User: I have an antibody Fv designed against a gamma-glutamylcyclotransferase AIG2-like domain-containing protein from Granulicella.

Target: MKEGLFVYGTLHPDHAPEEIKSVVRSMVPVGKGTVVGNVHDLGEYPALVLTGKRNQRVHGSVFSLPDDPNALKALDQYEEFQPDDPEKSLFVRSKRTVTLADGTRKRCWVYIYNQELPQAS

Starting design: VH: QVELVQSGAEVKKPGESLKISCKGSGYSFTGYVLGWVRQAPGKGLEWMGIIFPDESVTRYSPSFQGQVTISADKSISTAYLQWSSLKASDTAMYYCARTVTLVSIGDFAYWGQGTLVTVSS VL: DIALTQPASVSGSPGQSITISCTGTSSDVEGINPISWYQQHPGKAPKLMIYEDNARPSGVSNRFSGSKSGNTASLTISGLQAEDEADYYCSSADDDELIVVFGGGTKLTVL

Modelled complex:
Amino acid sequence: MKEGLFVYGTLHPDHAPEEIKSVVRSMVPVGKGTVVGNVHDLGEYPALVLTGKRNQRVHGSVFSLPDDPNALKALDQYEEFQPDDPEKSLFVRSKRTVTLADGTRKRCWVYIYNQELPQAS
Amino acid sequence: QVELVQSGAEVKKPGESLKISCKGSGYSFTGYVLGWVRQAPGKGLEWMGIIFPDESVTRYSPSFQGQVTISADKSISTAYLQWSSLKASDTAMYYCARTVTLVSIGDFAYWGQGTLVTVSS
Amino acid sequence: DIALTQPASVSGSPGQSITISCTGTSSDVEGINPISWYQQHPGKAPKLMIYEDNARPSGVSNRFSGSKSGNTASLTISGLQAEDEADYYCSSADDDELIVVFGGGTKLTVL
């Protein structure tokens, strides 16, 4: 079974930057969905954080990843996820439950911002 | 080095109040979920609840809702577990624990040393 | 209501492989909630051995492996050693409802 990726920002095929466009175009659409969390606009890119407020939901799209392991490696490199040292990563790839538009639930990869937000006191 | 240091053992009588603490260091306190886990003598682990320390958002196990208060003071990187009126059945070891990654909720990789609470006449 | 059922005890001899089961009873029963496994030696805090069904934290031996099929998760310990004698707990997390549940625990005896 192919793994899902929840996309809420620059990895969407309509918005993908040139350096990852071929990987992103190999992904197959599954549907729209939501995940618990919030998105902060950092200017250069959106940053998904999980807030613990169950009624805050991030809207995005689920795509099927190709079977090629180099696709995930390229996405990880683009998001600056270090699988061997996730605590030092800019984004962490983690599985989360996505609620699809038909109400069914699917475990999908999500890139989650792993730095302090500006104005952290 | 991630560390969770809990307050010392407590011996109390039924009806007394108590607030125990868990101080985190070596990581961004507000970036991670912190949970409280109870273990009665000779018994298994019971999840009591979690806190997202940045906004002090809490979620309790149905078994403990209304029985305890979980809180945090992010200015000193400390979480608390509090009873207004202890019962003998509150005698247990209490652990605080931090998740593996940013804002995951159930993969507790870092544990405090535990606080033994003994409630007896 | 989410509940996780584990056998009360299992045993094995040094060098053998053993498997500890963890079965969910939730009506939300596609088994999508991730399972973690904890090892606890007497007098010590629990140690995370497996998370997200089959991921090992840094520093955990590859003798420990996790799997999940349907509503049942399994912890397999290969090459059993005396220090593996401990209590083992599974745990399920629902990151949509923000609820965590522990199983009742399994005592592993190494004979």

How does it sit, numbering each chain sequentially?

Advisor: All structures and outcomes here are a model's predictions, plausible but not confirmed by experiment. Heavy CDR-H2 lies against the target's T51 to R54 loop, while heavy R98 pairs with target E87 and heavy S28 hydrogen-bonds to target E116. Acidic light-chain residues form salt bridges with target R54, R57, R105 and R107. This design is the template until a mutant scores above it.

User: What does heavy L to I at position 102 do?

Advisor: It is predicted to be tolerated. In CDR-H3, leucine only grazes target N114, whereas isoleucine rests against it, and heavy V103 gains contact with target S94. These bring no clear benefit, so the template stays.

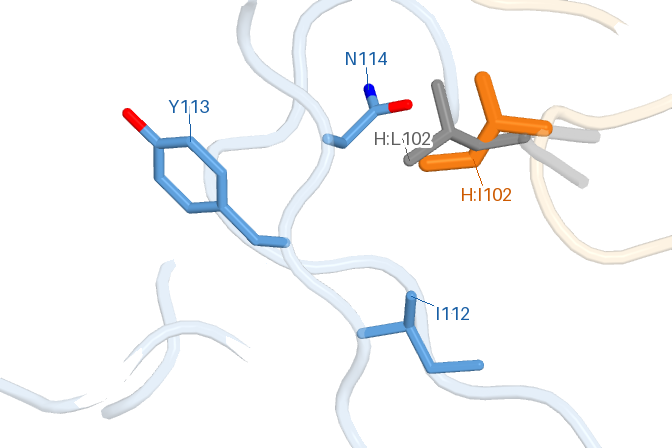
Heavy L to I at position 102, with the old side chain gray, the new one orange, and target I112, Y113 and N114 blue. In every panel, a dashed line is a polar contact in that particular model; the text goes by what most predictions agree on, which may be fewer bonds.

User: And light E to D at position 97?

Advisor: The mutant scores level with the template. The shorter CDR-L3 acid loses the salt bridge to target R54, suggesting that this pair contributes little.

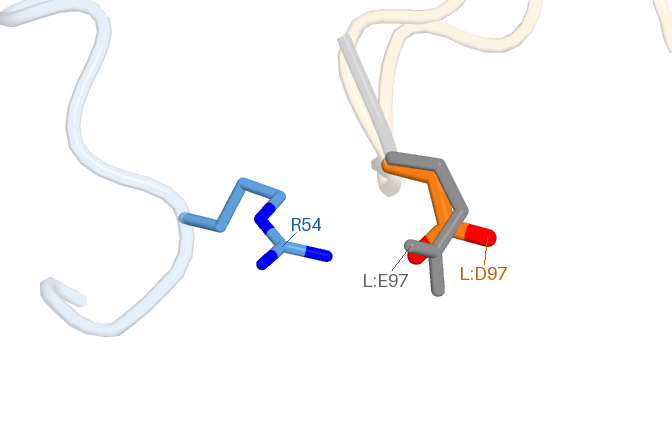
Light E to D at position 97, beside target R54.

User: What about light D to Q at position 96?

Advisor: This is predicted to be neutral. Glutamine trades the salt bridge with target R57 for hydrogen bonds to R57, T99 and the T97 backbone, and leans on T97. Heavy T101 gains contact with target V92, while light D94 loses its bridge to target R105. Gains and losses may cancel.

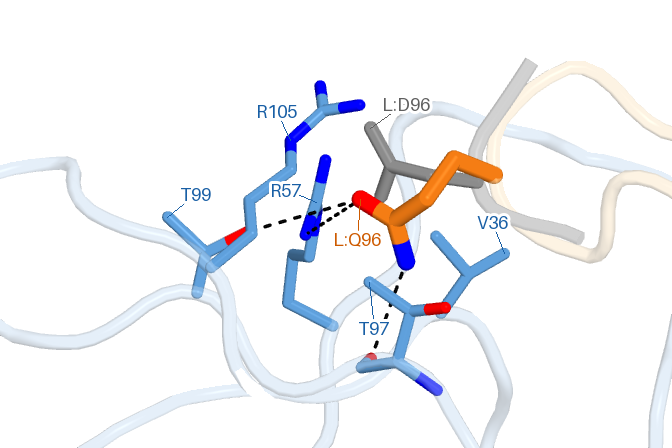
Light D to Q at position 96, among target R57, T97 and T99.

User: Light E to G at position 30?

Advisor: It scores about the same as the template. Neither residue keeps a steady hold on the target from this CDR-L1 position.

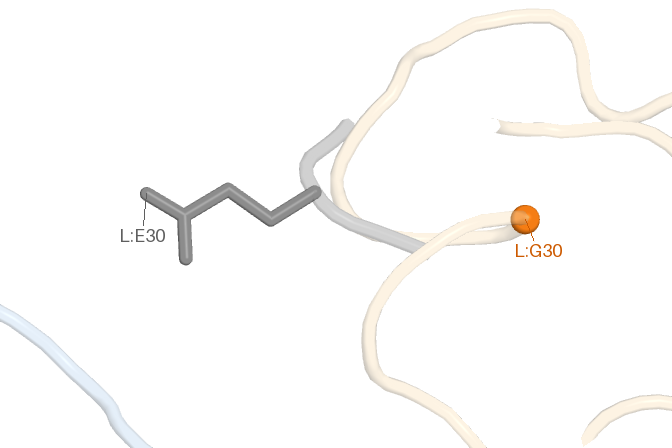
Light E to G at position 30, with the old binder overlaid on the new pose and no target residue near enough to draw.

User: How does heavy V to D at position 57 fare?

Advisor: The mutation is predicted to be tolerated. Like valine, aspartate lies against target G52 and K53 from CDR-H2, and it adds a salt bridge to K53. The cost of stripping water from the charge may offset that gain.

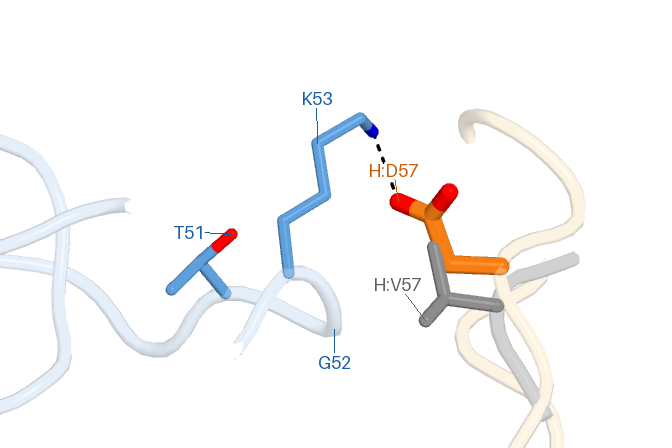
Heavy V to D at position 57, beside target T51, G52 and K53.

User: And heavy E to A at position 55?

Advisor: Mutant and template score alike. Alanine gives up the CDR-H2 salt bridge to target K53 without replacing it, so that bridge appears dispensable.

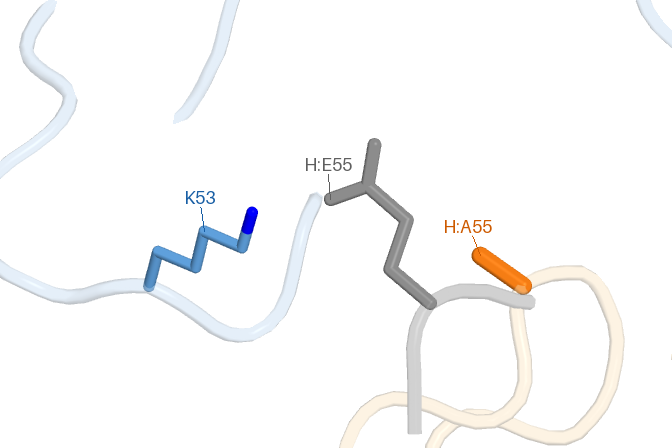
Heavy E to A at position 55, near target K53.

User: What about light D to E at position 96?

Advisor: This is predicted to be advantageous, and the mutant becomes the template. Glutamate keeps the salt bridge to target R57 and also reaches target T97, although light D94 loses its bridge to target R105. Aspartate offers the charge and glutamine the length, so the benefit probably requires both.

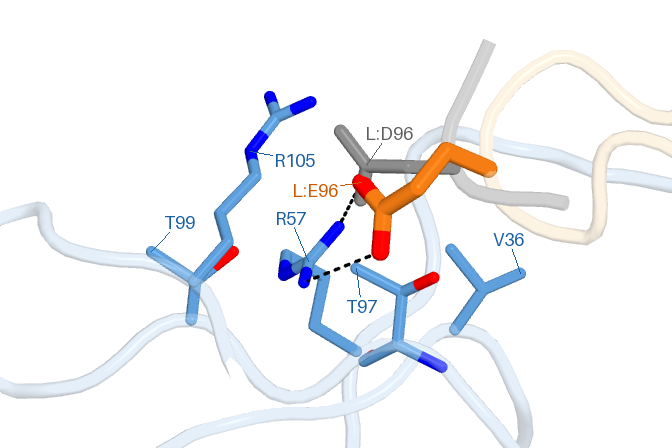
Light D to E at position 96, among target V36, R57, T97 and R105.

User: Light E to M at position 30?

Advisor: It scores on a par with the template and is not kept. Glutamate skims target R107, and methionine finds no lasting partner. New contacts elsewhere, from heavy V103, light I32 and light E52 to target L50, T97 and K95 respectively, bring no net gain.

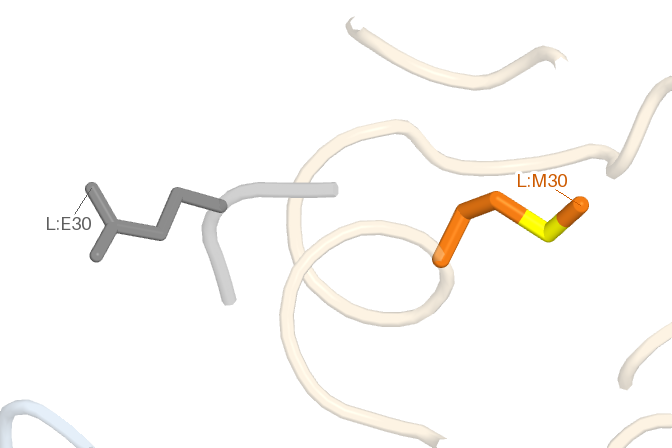
Light E to M at position 30, with the old binder overlaid on the new pose and no target residue within drawing range.

User: What does heavy V to I at position 57 do?

Advisor: The mutant scores above the template and replaces it. Both side chains sit against target G52 and K53, so the contacts alone do not explain the gain. Isoleucine's extra carbon may cover the glycine backbone and lysine's hydrocarbon stem more fully, without aspartate's cost of shedding water.

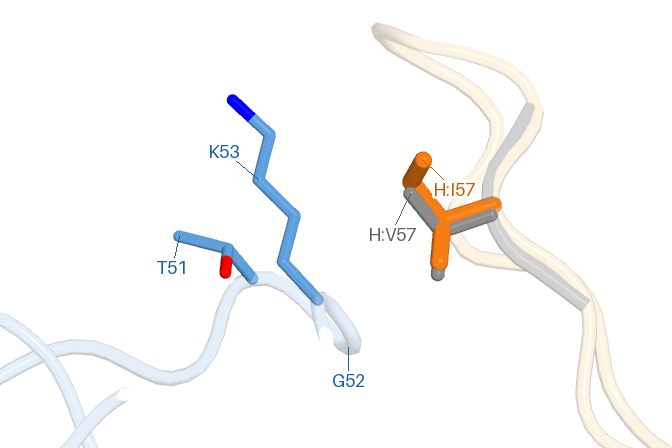
Heavy V to I at position 57, beside target T51, G52 and K53.

User: And heavy L to V at position 102?

Advisor: That is predicted to be damaging, so leucine stays. In the current template, it lies along target N114, Q115 and E116, with a backbone hydrogen bond to N114. Valine merely brushes target Y113 and N114. Heavy T101 also loses target P86, and heavy V103 loses target V92 and N114. Since similarly branched isoleucine is tolerated, albeit in an earlier template, valine's smaller size is the likelier cause.

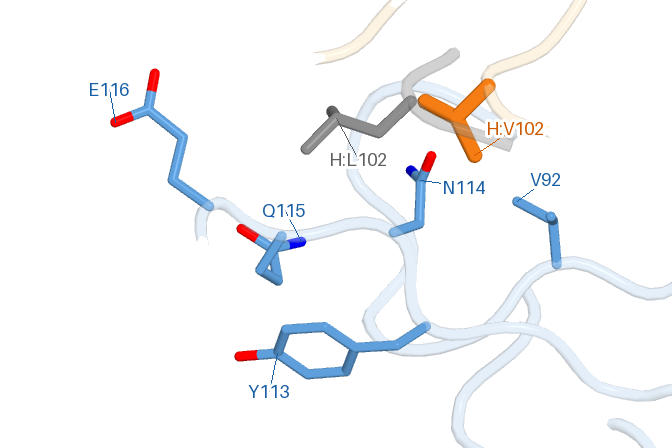
Heavy L to V at position 102, near target V92 and Y113 to E116.

User: Heavy F to L at position 52?

Advisor: It scores below the template and is set aside. The CDR-H2 phenylalanine spans target L50, T51 and G52, while leucine hardly reaches G52. Light D95 also loses its packing against target T97, and easing a like-charge approach between heavy R59 and target R54 does not compensate. A broad, flat ring probably suits this loop better.

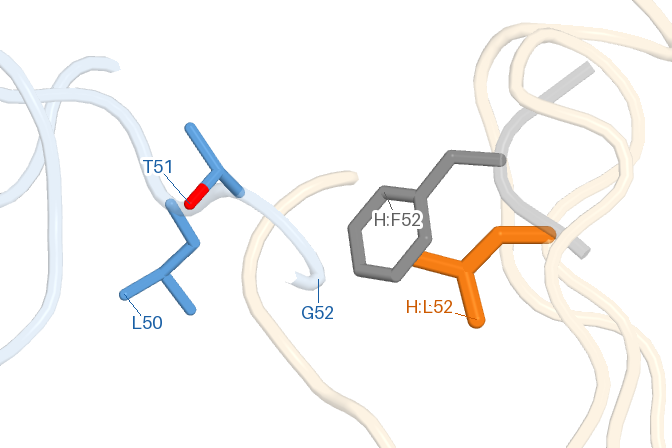
Heavy F to L at position 52, beside target L50, T51 and G52.

User: What about light S to A at position 26?

Advisor: The change is predicted to be neutral. Neither residue engages the target consistently from this part of CDR-L1.

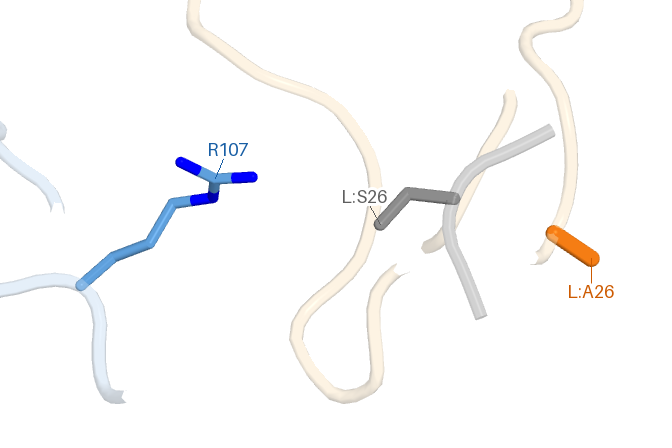
Light S to A at position 26, shown with target R107.

User: How does heavy V to L at position 100 fare?

Advisor: Leucine is predicted to be advantageous and joins the template. Valine scarcely meets target E87, whereas leucine extends from CDR-H3 onto both P86 and E87 in a target helix. Light E52 also gains contact with target W109. The added reach plausibly lets a nonpolar surface settle against the proline ring.

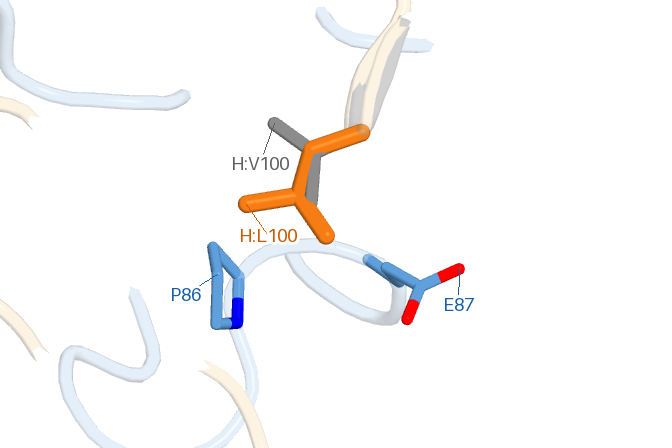
Heavy V to L at position 100, beside target P86 and E87.

User: And heavy T to A at position 30?

Advisor: It is predicted to be tolerated, leaving the template unchanged. Alanine loses the CDR-H1 hydrogen bond to target E116, and light D95 loses its salt bridge to target R107. New packing of heavy I105 against target L50 and light L98 against target R54 may compensate.

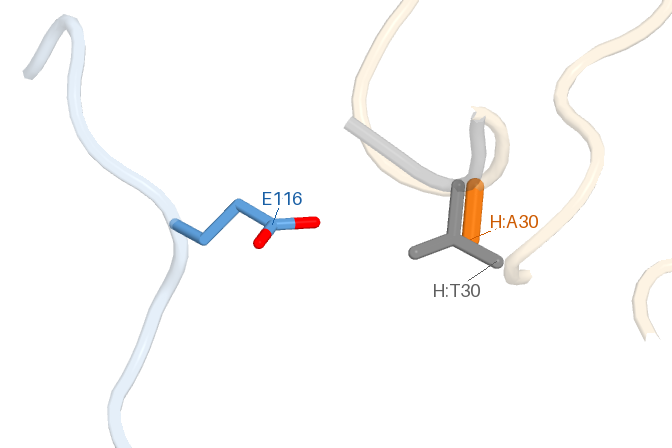
Heavy T to A at position 30, near target E116.

User: Light S to N at position 58?

Advisor: This mutant scores about even with the template and is not carried forward. The CDR-L2 serine has no stable partner, and asparagine only grazes target D84 and D85. Heavy L100 loses target P86 and light D95 loses its bridge to target R107 at no evident cost, which cautions against crediting any single contact.

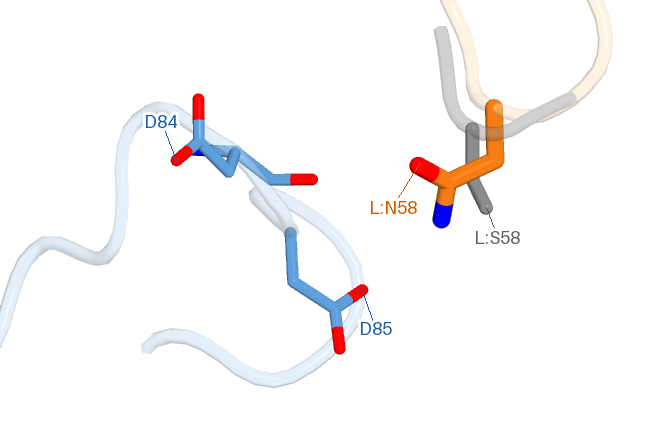
Light S to N at position 58, near target D84 and D85.

User: Which design is best overall, and what does this target want?

Advisor: The best combines light D to E at position 96, heavy V to I at position 57 and heavy V to L at position 100. It scores far above the start, with a confidently predicted interface.

Final design: VH: QVELVQSGAEVKKPGESLKISCKGSGYSFTGYVLGWVRQAPGKGLEWMGIIFPDESITRYSPSFQGQVTISADKSISTAYLQWSSLKASDTAMYYCARTLTLVSIGDFAYWGQGTLVTVSS VL: DIALTQPASVSGSPGQSITISCTGTSSDVEGINPISWYQQHPGKAPKLMIYEDNARPSGVSNRFSGSKSGNTASLTISGLQAEDEADYYCSSADDEELIVVFGGGTKLTVL

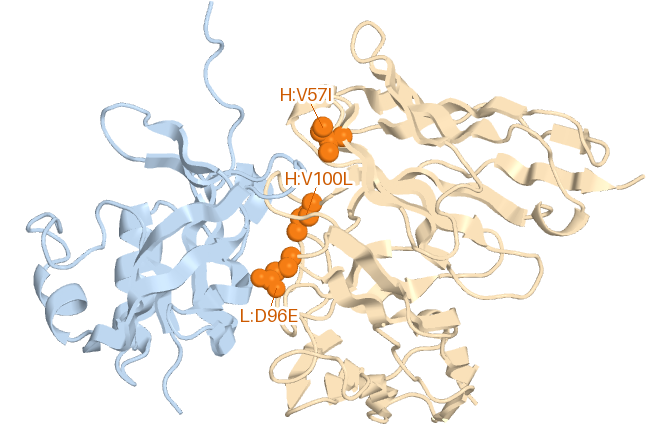
The final complex, with the target pale blue, the binder pale orange and side chains that differ from the start as orange spheres.

The predictions favor ample nonpolar side chains on the heavy chain: aromatic F52 and aliphatic I57 over the target's L50 to K53 loop, L100 against target P86 and E87, and L102 along target N114 to E116. On the light chain they favor a long acid, E96, which in the final model pairs with target R57 and R105 and rests against V36 and T97. Heavy R98 at target E87 and light D95 at target T97 and R107 also support the modelled interface, though no mutant tests them directly.

The predictions argue against shrinking heavy F52 to leucine or heavy L102 to valine. They show little to gain from an extra salt bridge to target K53, or from changing peripheral light positions 26, 30 and 58. What they favor is slightly longer side chains of the same chemistry where the binder already meets the target.